# Fitting a nanobody to phosphoenolpyruvate–glycerone phosphotransferase

A tyrosine sits on a helix of phosphoenolpyruvate–glycerone phosphotransferase, with acidic residues to one side and a methionine-bearing helix to the other. This is the site for our binder, a 118-residue nanobody. Every structure and binding outcome here is computed, and none has been measured.

The target, possibly one domain of the enzyme: MDTGDSTVGIVLVSHSRKLAEGLRDLVAQLGSAGGRVFCAGGTDDDGIGTSYDRVSEAVAAADAGAGVVVLPDIGSAVLTARMVLEDLDRADALVVDAPFVEGAVAAAVTAATGGALSAVAEAAREARGQPKFPS

The starting nanobody: QVQLVESGGGLVRPGGSLRLSCAASGSTSNIGIYGWYRQAPGKQRELVARITSGDRTKYADSVKGRFTISRDNAKNAVYLQMNSLKPEDTAVYYCNALDTSIFGFEYWGQGTQVTVSS

Computed backbone of the complex, before any changes:
């Protein structure tokens, strides 16, 4: 079947390879939501930290023509992700300011239902407005 | 804390060569990315070259084939070999580094002037 459509890719950037992979696995338990989620965690030697090369490779792998949303966990993961995307210099790859877990879930679900890049990014961003404890 | 100090800038004629050096000192063990940027008067700072801990490199289109970034981990040094220099390469060149640990920072040197004039 030829659809011609493509799905927004999601890249999870973490200082921990295991954290990024665990989050991908969590999202995969939500059915079709995990299909376009890619991980860039840890240093090149699997230590704690980030790797420009792993982020760059994950962004390339995630790109199916509909754009890529990049979600970093904390600290310098944001800086690494921004540097990779600045070097790539494409309008259709975005680092999104979102909670790591909740944003990944929202982004993945929105992408899986056919949401465009802006909708996926906004869904991730809006996740920060969802408290765990309603007042 | 990381300190970056550039050297090797100067005046050179078109077609000439220069080698820039960047000495990194301090807590350098977690630096995962080094780069060279340049800024000409009145222009925005732009990437010239980048090298990762995996020795992958990226170059601005304007310098590909003429410039080579390299590093020496034993000396905590990063180099930019600049060949076939053109007047449009005239700028202040800045060394840049990113500490990729959890609370790492982006660091910049003070810059070194490169002037290419006929």
């Amino acid at each position: 079947m030829d659809t011609g459509d493509s799905t927004v890719g999601i890249v999870l950037v973490s200082h921990s390879r295991k954290l990024a992979e665990g989050l991908r696995d969590l999202v995969a338990q939500l059915g079709s939501a995990g299909g376009r989620v890619f991980c860039a965690g840890g240093t090149d030697d699997d230590g704690i930290g980030t790797s420009y090369d792993r982020v760059s490779e994950a962004v390339a792998a995630a790109d199916a023509g509909a754009g890529v949303v990049v979600l970093p966990d904390i600290g310098s993961a944001v800086l690494t992700a921004r540097m990779v995307l600045e070097d790539l210099d494409r309008a259709d790859a975005l680092v999104v300011d979102a909670p790591f877990v909740e944003g990944a879930v929202a982004a993945a679900v929105t992408a899986a239902t056919g949401g465009a890049l802006s909708a996926v990014a906004e869904a991730a961003r809006e996740a920060r407005g969802q408290p765990k404890f309603p007042s | 804390q990381v300190q970056l100090v550039e050297s090797g800038g100067g005046l050179v004629r078109p077609g000439g060569s220069l080698r820039l050096s960047c000495a990194a000192s301090g807590s350098t063990s977690n630096i995962g990315i080094y780069g060279w940027y340049r800024q000409a008067p009145g222009k925005q700072r732009e990437l010239v070259a980048r090298i990762t801990s995996g020795d992958r490199t990226k170059y601005a289109d304007s310098v590909k084939g003429r410039f080579t970034i390299s590093r020496d981990n034993a000396k905590n040094a990063v180099y930019l070999q600049m060949n076939s220099l053109k007047p449009e390469d005239t700028a202040v060149y800045y060394c840049n580094a990113l500490d990729t640990s959890i609370f790492g920072f982006e660091y910049w040197g003070q810059g070194t002037q490169v002037t290419v004039s006929s």

Numbering runs sequentially along each chain, with no antibody scheme. At the start, the nanobody's I33 (CDR1) and R50 (CDR2) lie against that tyrosine, the target's Y52, while CDR3 runs from the target's M83 toward H15 and I48. A script chooses the substitutions, and each variant is built on and compared with the current lead, the best design so far.

## 1. What does G54R do in CDR2?

The binder's G54 only grazes the target's D44 and D53. With arginine there, the nanobody is a better predicted binder, and this variant becomes the current lead.

The new side chain lies against both aspartates and forms salt bridges with the target's D44 and E57. Reaching this acidic patch apparently outweighs the like charge of the target's own R54 nearby.

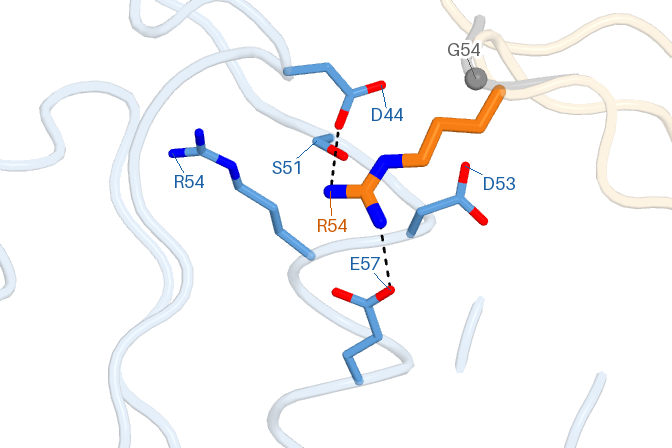
G54R near target D44, D53, R54 and E57, with the old residue gray, the new one orange and the target blue. These views use one predicted model apiece and draw its polar contacts as dashes; the text goes by what most predictions agree on, which may be fewer bonds.

## 2. How do I33R, R54L, K58M and G104K fare together?

In the lead, I33 touches the target's Y52 and M83, R54 engages the acidic patch, K58 hydrogen-bonds to the backbone of D87, and G104 skims S76 and L79. The set is predicted to impair binding severely.

No reliable pose emerges. Losing a charge beside the acids while adding one at a hydrophobic contact could be costly, but no single substitution can be blamed.

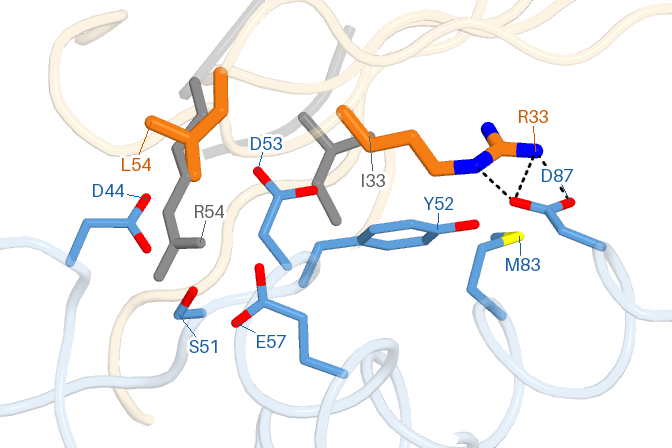
R54L and I33R, shown with target D44, Y52, D53, E57 and M83.

## 3. What happens with L98F?

L98, in CDR3, rests on the target's L79, T80 and M83. Phenylalanine makes a much poorer predicted binder.

The ring keeps those partners and adds S76, but the binder's R50 no longer packs against the target's Y52 and D87. The extra bulk may shift the nanobody enough to loosen contacts elsewhere.

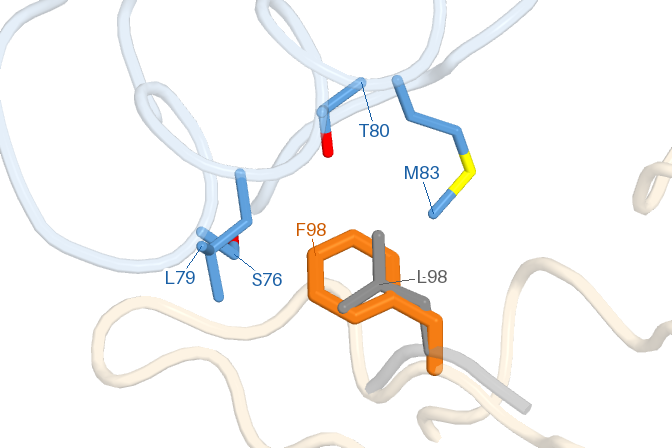
L98F beside target S76, L79, T80 and M83.

## 4. How does K58P affect the complex?

The binder's K58 lies against the target's D87 and hydrogen-bonds to its backbone. Proline is predicted to be harmless, though no improvement, so the lead stays.

P58 touches the target's Y52 instead, and the binder's R50 gains a salt bridge with E86. Either the lysine contributes little or the new contacts make up for it.

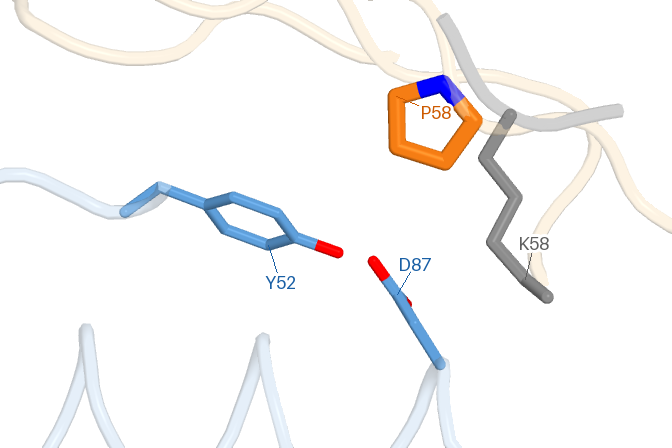
K58P with target Y52 and D87.

## 5. What does T52Y change?

The binder's T52, in CDR2, nestles against the target's Y52 and D53, hydrogen-bonding to the aspartate. Tyrosine is predicted to destabilize the complex greatly.

This variant has no dependable pose to inspect. A plausible explanation is that the ring cannot fit the threonine's space, and its hydroxyl sits too far out to make the same bond.

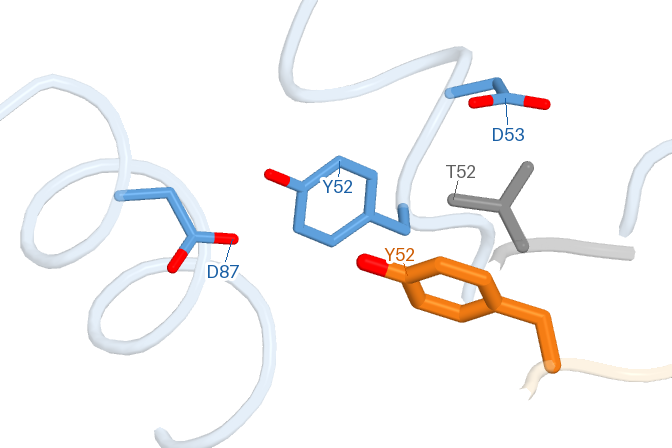
The binder's T52Y near target Y52, D53 and D87.

## 6. How does R54W compare with the lead?

The binder's R54 touches the target's D44 and D53 and pairs with D44 and E57. Tryptophan is predicted to be harmful.

It lies against D44 and D45, without salt bridges. The binder's S53 also loses its hydrogen bond to D44, while T52 and R50 stop packing against D53 and D87, respectively. A broad, neutral ring seems to suit these acids poorly and to unsettle the rest of CDR2.

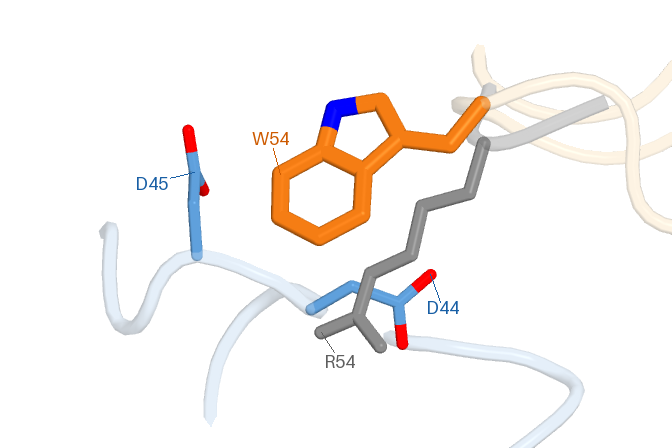
R54W beside target D44 and D45, with the old binder laid onto the new pose.

## 7. What follows from T52S?

This substitution removes a methyl group from the binder's T52, which contacts the target's Y52 and D53. Predicted binding is essentially unchanged, and the lead keeps threonine.

Serine no longer packs against D53 but still hydrogen-bonds to it and touches Y52. Taken with the tyrosine result, this suggests that a small side chain with a hydroxyl is enough.

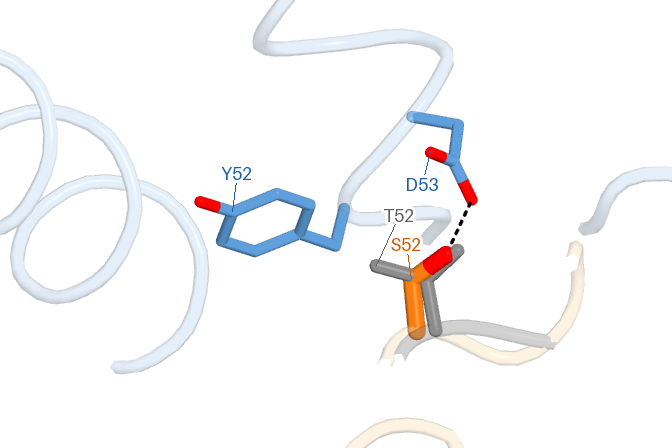
The binder's T52S against target Y52 and D53.

## 8. What does I102P do in CDR3?

The binder's I102 contacts the target's H15, I48 and I74, and the two backbones form a hydrogen bond at the target's S76. Proline is predicted to improve binding and joins R54 in the current lead.

P102 gives up I74 but keeps the rest, so the contacts alone do not explain the gain. Proline restricts backbone motion and may hold the loop in a shape that suits the target.

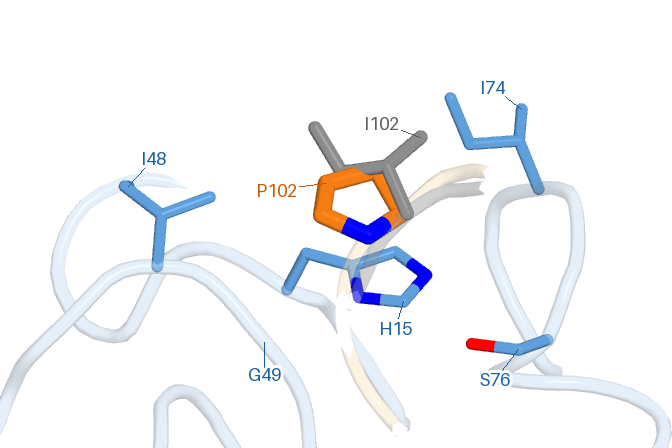
I102P among target H15, I48, G49, I74 and S76.

## 9. What is the effect of P102Q?

The binder's P102 sits against the target's H15 and I48, with its backbone bonded to S76. Glutamine is predicted to be very harmful.

Q102 retains I48 and the S76 bond, and trades packing on H15 for a hydrogen bond through its backbone. A flexible, polar side chain is probably a poor substitute for nonpolar packing here.

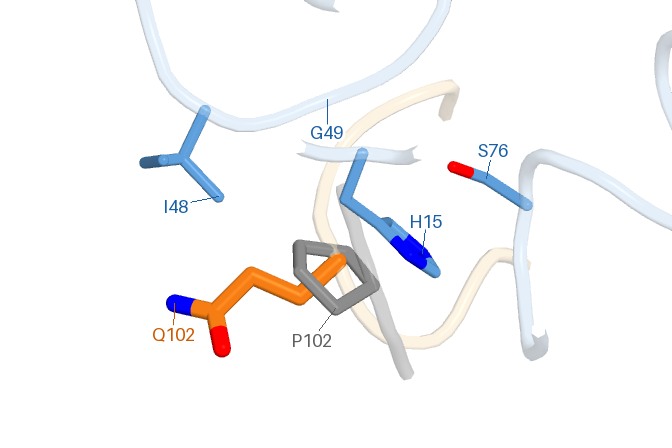
P102Q with target H15, I48, G49 and S76.

## 10. What comes of I33A, R50V, R54N and F103L?

The lead's I33 and R50 both touch the target's Y52 and M83, and R50 pairs with D87. Its R54 meets the acidic patch, and F103 lies on I74. The combination is a far poorer predicted binder.

A33 and V50 retain only Y52, the alanine faintly. N54 hydrogen-bonds to D44, the binder's S53 no longer does, and L103 has no lasting contact. The binder's Y37 and L47 now reach D87, but that apparently cannot offset the combined loss of packing and salt bridges.

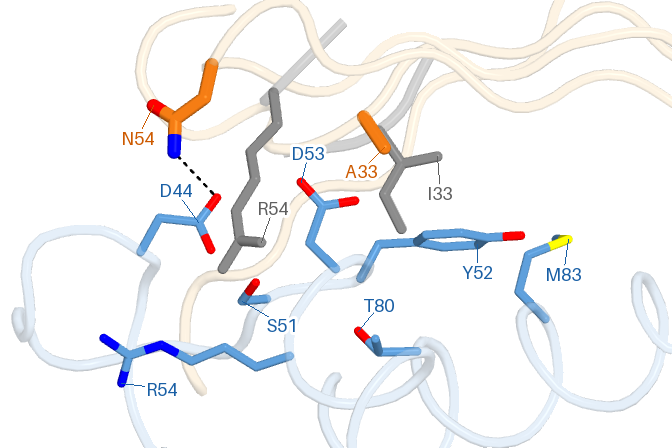
R54N and I33A, shown with target D44, Y52, D53, R54 and M83.

## 11. How does P102H fare?

Histidine replaces the binder's proline against the target's H15 and I48. This is predicted to impair binding sharply.

H102 keeps both contacts and the backbone bond to S76, although the binder's L98 loses T80. That hardly explains so large a drop. Since glutamine also does badly and isoleucine is workable, the position seems to prefer aliphatic side chains.

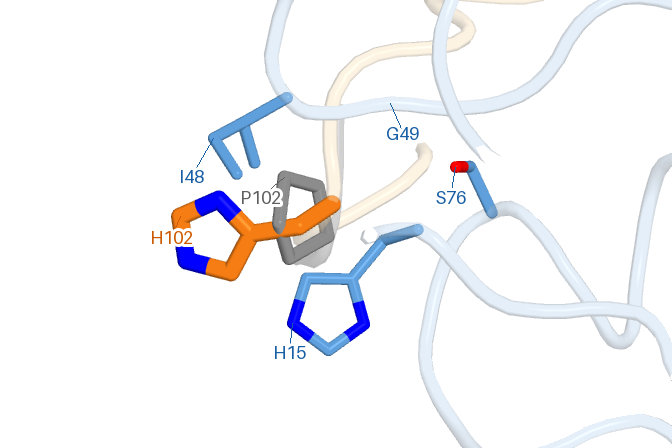
P102H beside target H15, I48, G49 and S76.

## 12. What does L98F do alongside P102?

The binder's L98 still rests on the target's L79, T80 and M83, but the lead now carries P102. Phenylalanine again gives a poorer predicted binder, though the penalty is smaller.

Once more the ring adds S76 while the binder's R50 loses its packing on the target's Y52. The repeat supports the idea that bulk here disturbs neighboring contacts.

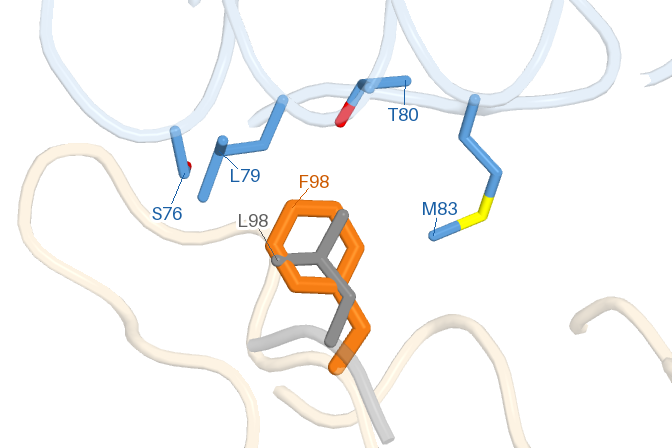
L98F in the P102 background, with target S76, L79, T80 and M83.

## 13. How do N30S, T52F, K58Y and G104Y act together?

The binder's N30 has no stable target contact. Its T52 hydrogen-bonds to the target's D53, K58 holds D87, and G104 brushes S76 and L79. The changes are predicted to destabilize the complex heavily.

No convincing pose is found. T52F is a suspect, given the result for tyrosine, but the other new rings could also crowd the interface.

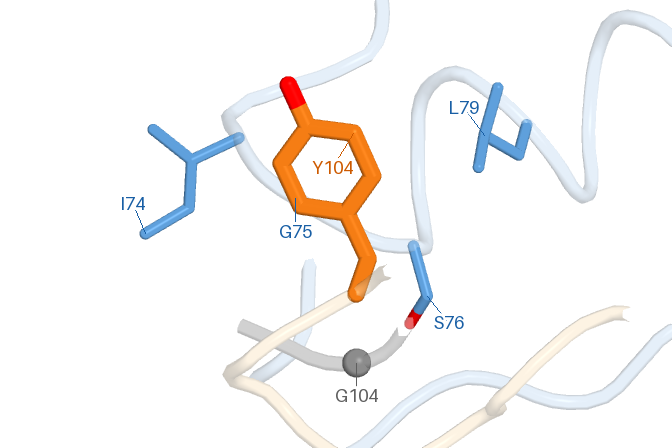
G104Y near target I74, G75, S76 and L79.

## 14. What about R50I, R56L, T100S and G104Q?

The lead's R50 and R56 form salt bridges with the target's D87 and E57. T100 touches the target's T50 and hydrogen-bonds with T50, H15 and S76, while G104 lies just within reach of S76 and L79. The result is a much poorer predicted binder.

Its pose is too uncertain to interpret. Removing two arginines from an acidic interface is a likely cost, though their share cannot be separated from that of the CDR3 substitutions.

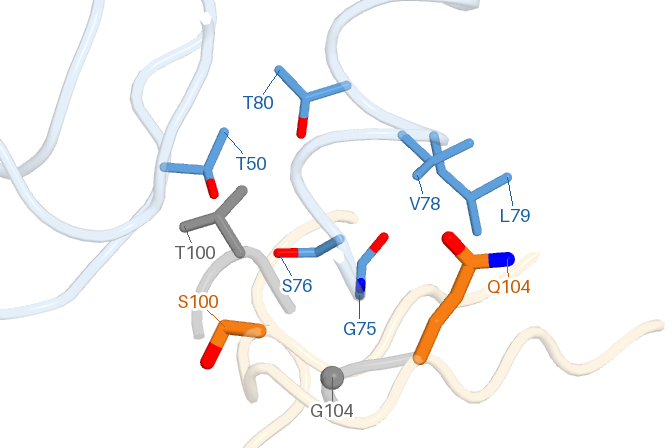
T100S and G104Q with target T50, G75, S76, L79 and T80.

## 15. What does L98N change?

Asparagine replaces the binder's leucine on the target's L79, T80 and M83. The swap is predicted to impair binding.

N98 touches only M83. With phenylalanine apparently too bulky and asparagine too polar to pack well, a medium-sized hydrophobic residue looks like the best match.

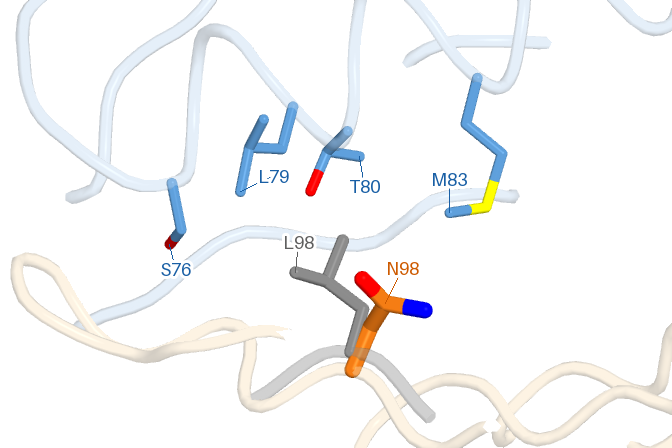
L98N beside target S76, L79, T80 and M83.

## 16. How do N30G, I33V, K58L and S101T compare with the lead?

The binder's N30 makes no consistent contact, I33 touches the target's Y52 and M83, K58 holds D87, and the backbone of S101 bonds to S76. Together, the substitutions are predicted to stabilize the complex, and all four enter the current lead.

V33 and T101 preserve their predecessors' contacts, G30 remains uninvolved, and L58 lies against D87 without the hydrogen bond. Nothing there clearly explains the gain, which can only be credited to the group.

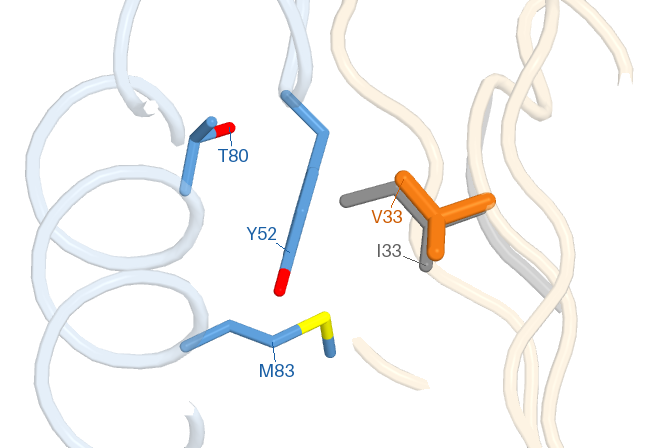
I33V with target Y52, T80 and M83.

## 17. What happens with R54K?

The binder's R54 touches the target's D44 and D53 and forms salt bridges with D44 and E57. Lysine is predicted to be about neutral, so arginine stays.

K54 keeps the packing but shows neither the salt bridges nor the close approach to the target's R54. Since glycine and tryptophan both do worse than arginine, a long, positive side chain near the acids may matter more than any particular pairing.

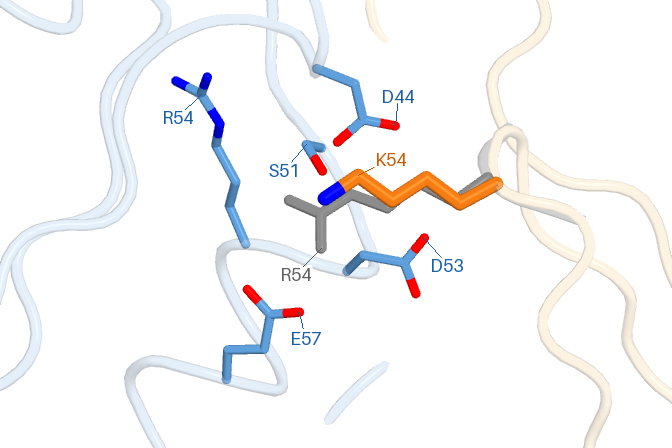
The binder's R54K near target D44, D53, R54 and E57.

## 18. What is the effect of T100N?

The binder's T100 lies against the target's T50 and hydrogen-bonds with both T50 and S76. Asparagine leaves predicted binding about the same and is not carried forward.

N100 keeps the packing and its own backbone's bonds, while its side chain bonds to the target's T80 instead of the T50 backbone. One polar contact seems to stand in for the other.

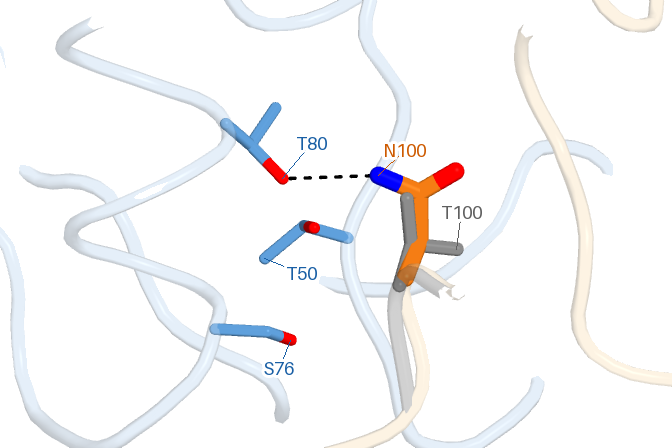
T100N with target T50, S76 and T80.

## What the target wants

The best design is variant 16, which carries N30G, I33V, G54R, K58L, S101T and I102P. It is a far better predicted binder than the start, with a confidently modelled interface.

Its sequence: QVQLVESGGGLVRPGGSLRLSCAASGSTSGIGVYGWYRQAPGKQRELVARITSRDRTLYADSVKGRFTISRDNAKNAVYLQMNSLKPEDTAVYYCNALDTTPFGFEYWGQGTQVTVSS

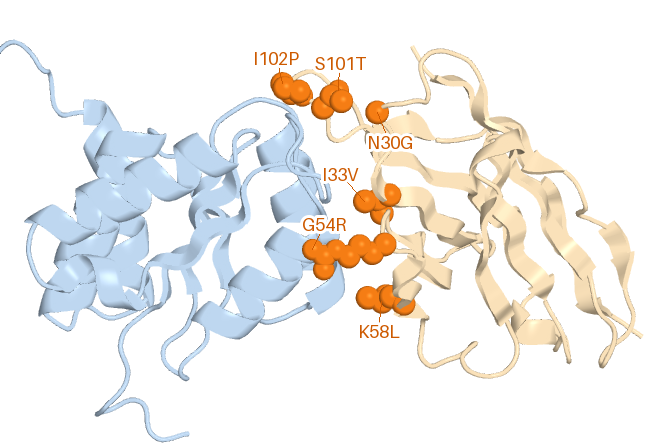
The final complex, with the target pale blue, the binder pale orange and side chains that differ from the start as orange spheres.

The predictions favor positive charge in CDR2, facing the target's D44, D53, E57 and D87. Arginine or lysine suits binder position 54. The binder's R50 and R56 end up paired with D87 and D53, though neither is changed on its own. Binder position 52 favors threonine or serine bonded to D53, next to S53 bonded to D44. Position 58 can do without its charge.

On the nonpolar side, the predictions favor moderate size: valine or isoleucine at binder position 33 against the target's Y52 and M83, leucine at 98 against L79, T80 and M83, and proline at 102 against H15 and I48. The backbone of binder residues 100 to 102 bonds to the target's T50 and S76, with threonine or asparagine acceptable at 100.

They argue against aromatic rings at binder positions 52, 54 and 98, and against polar side chains at 98 and 102.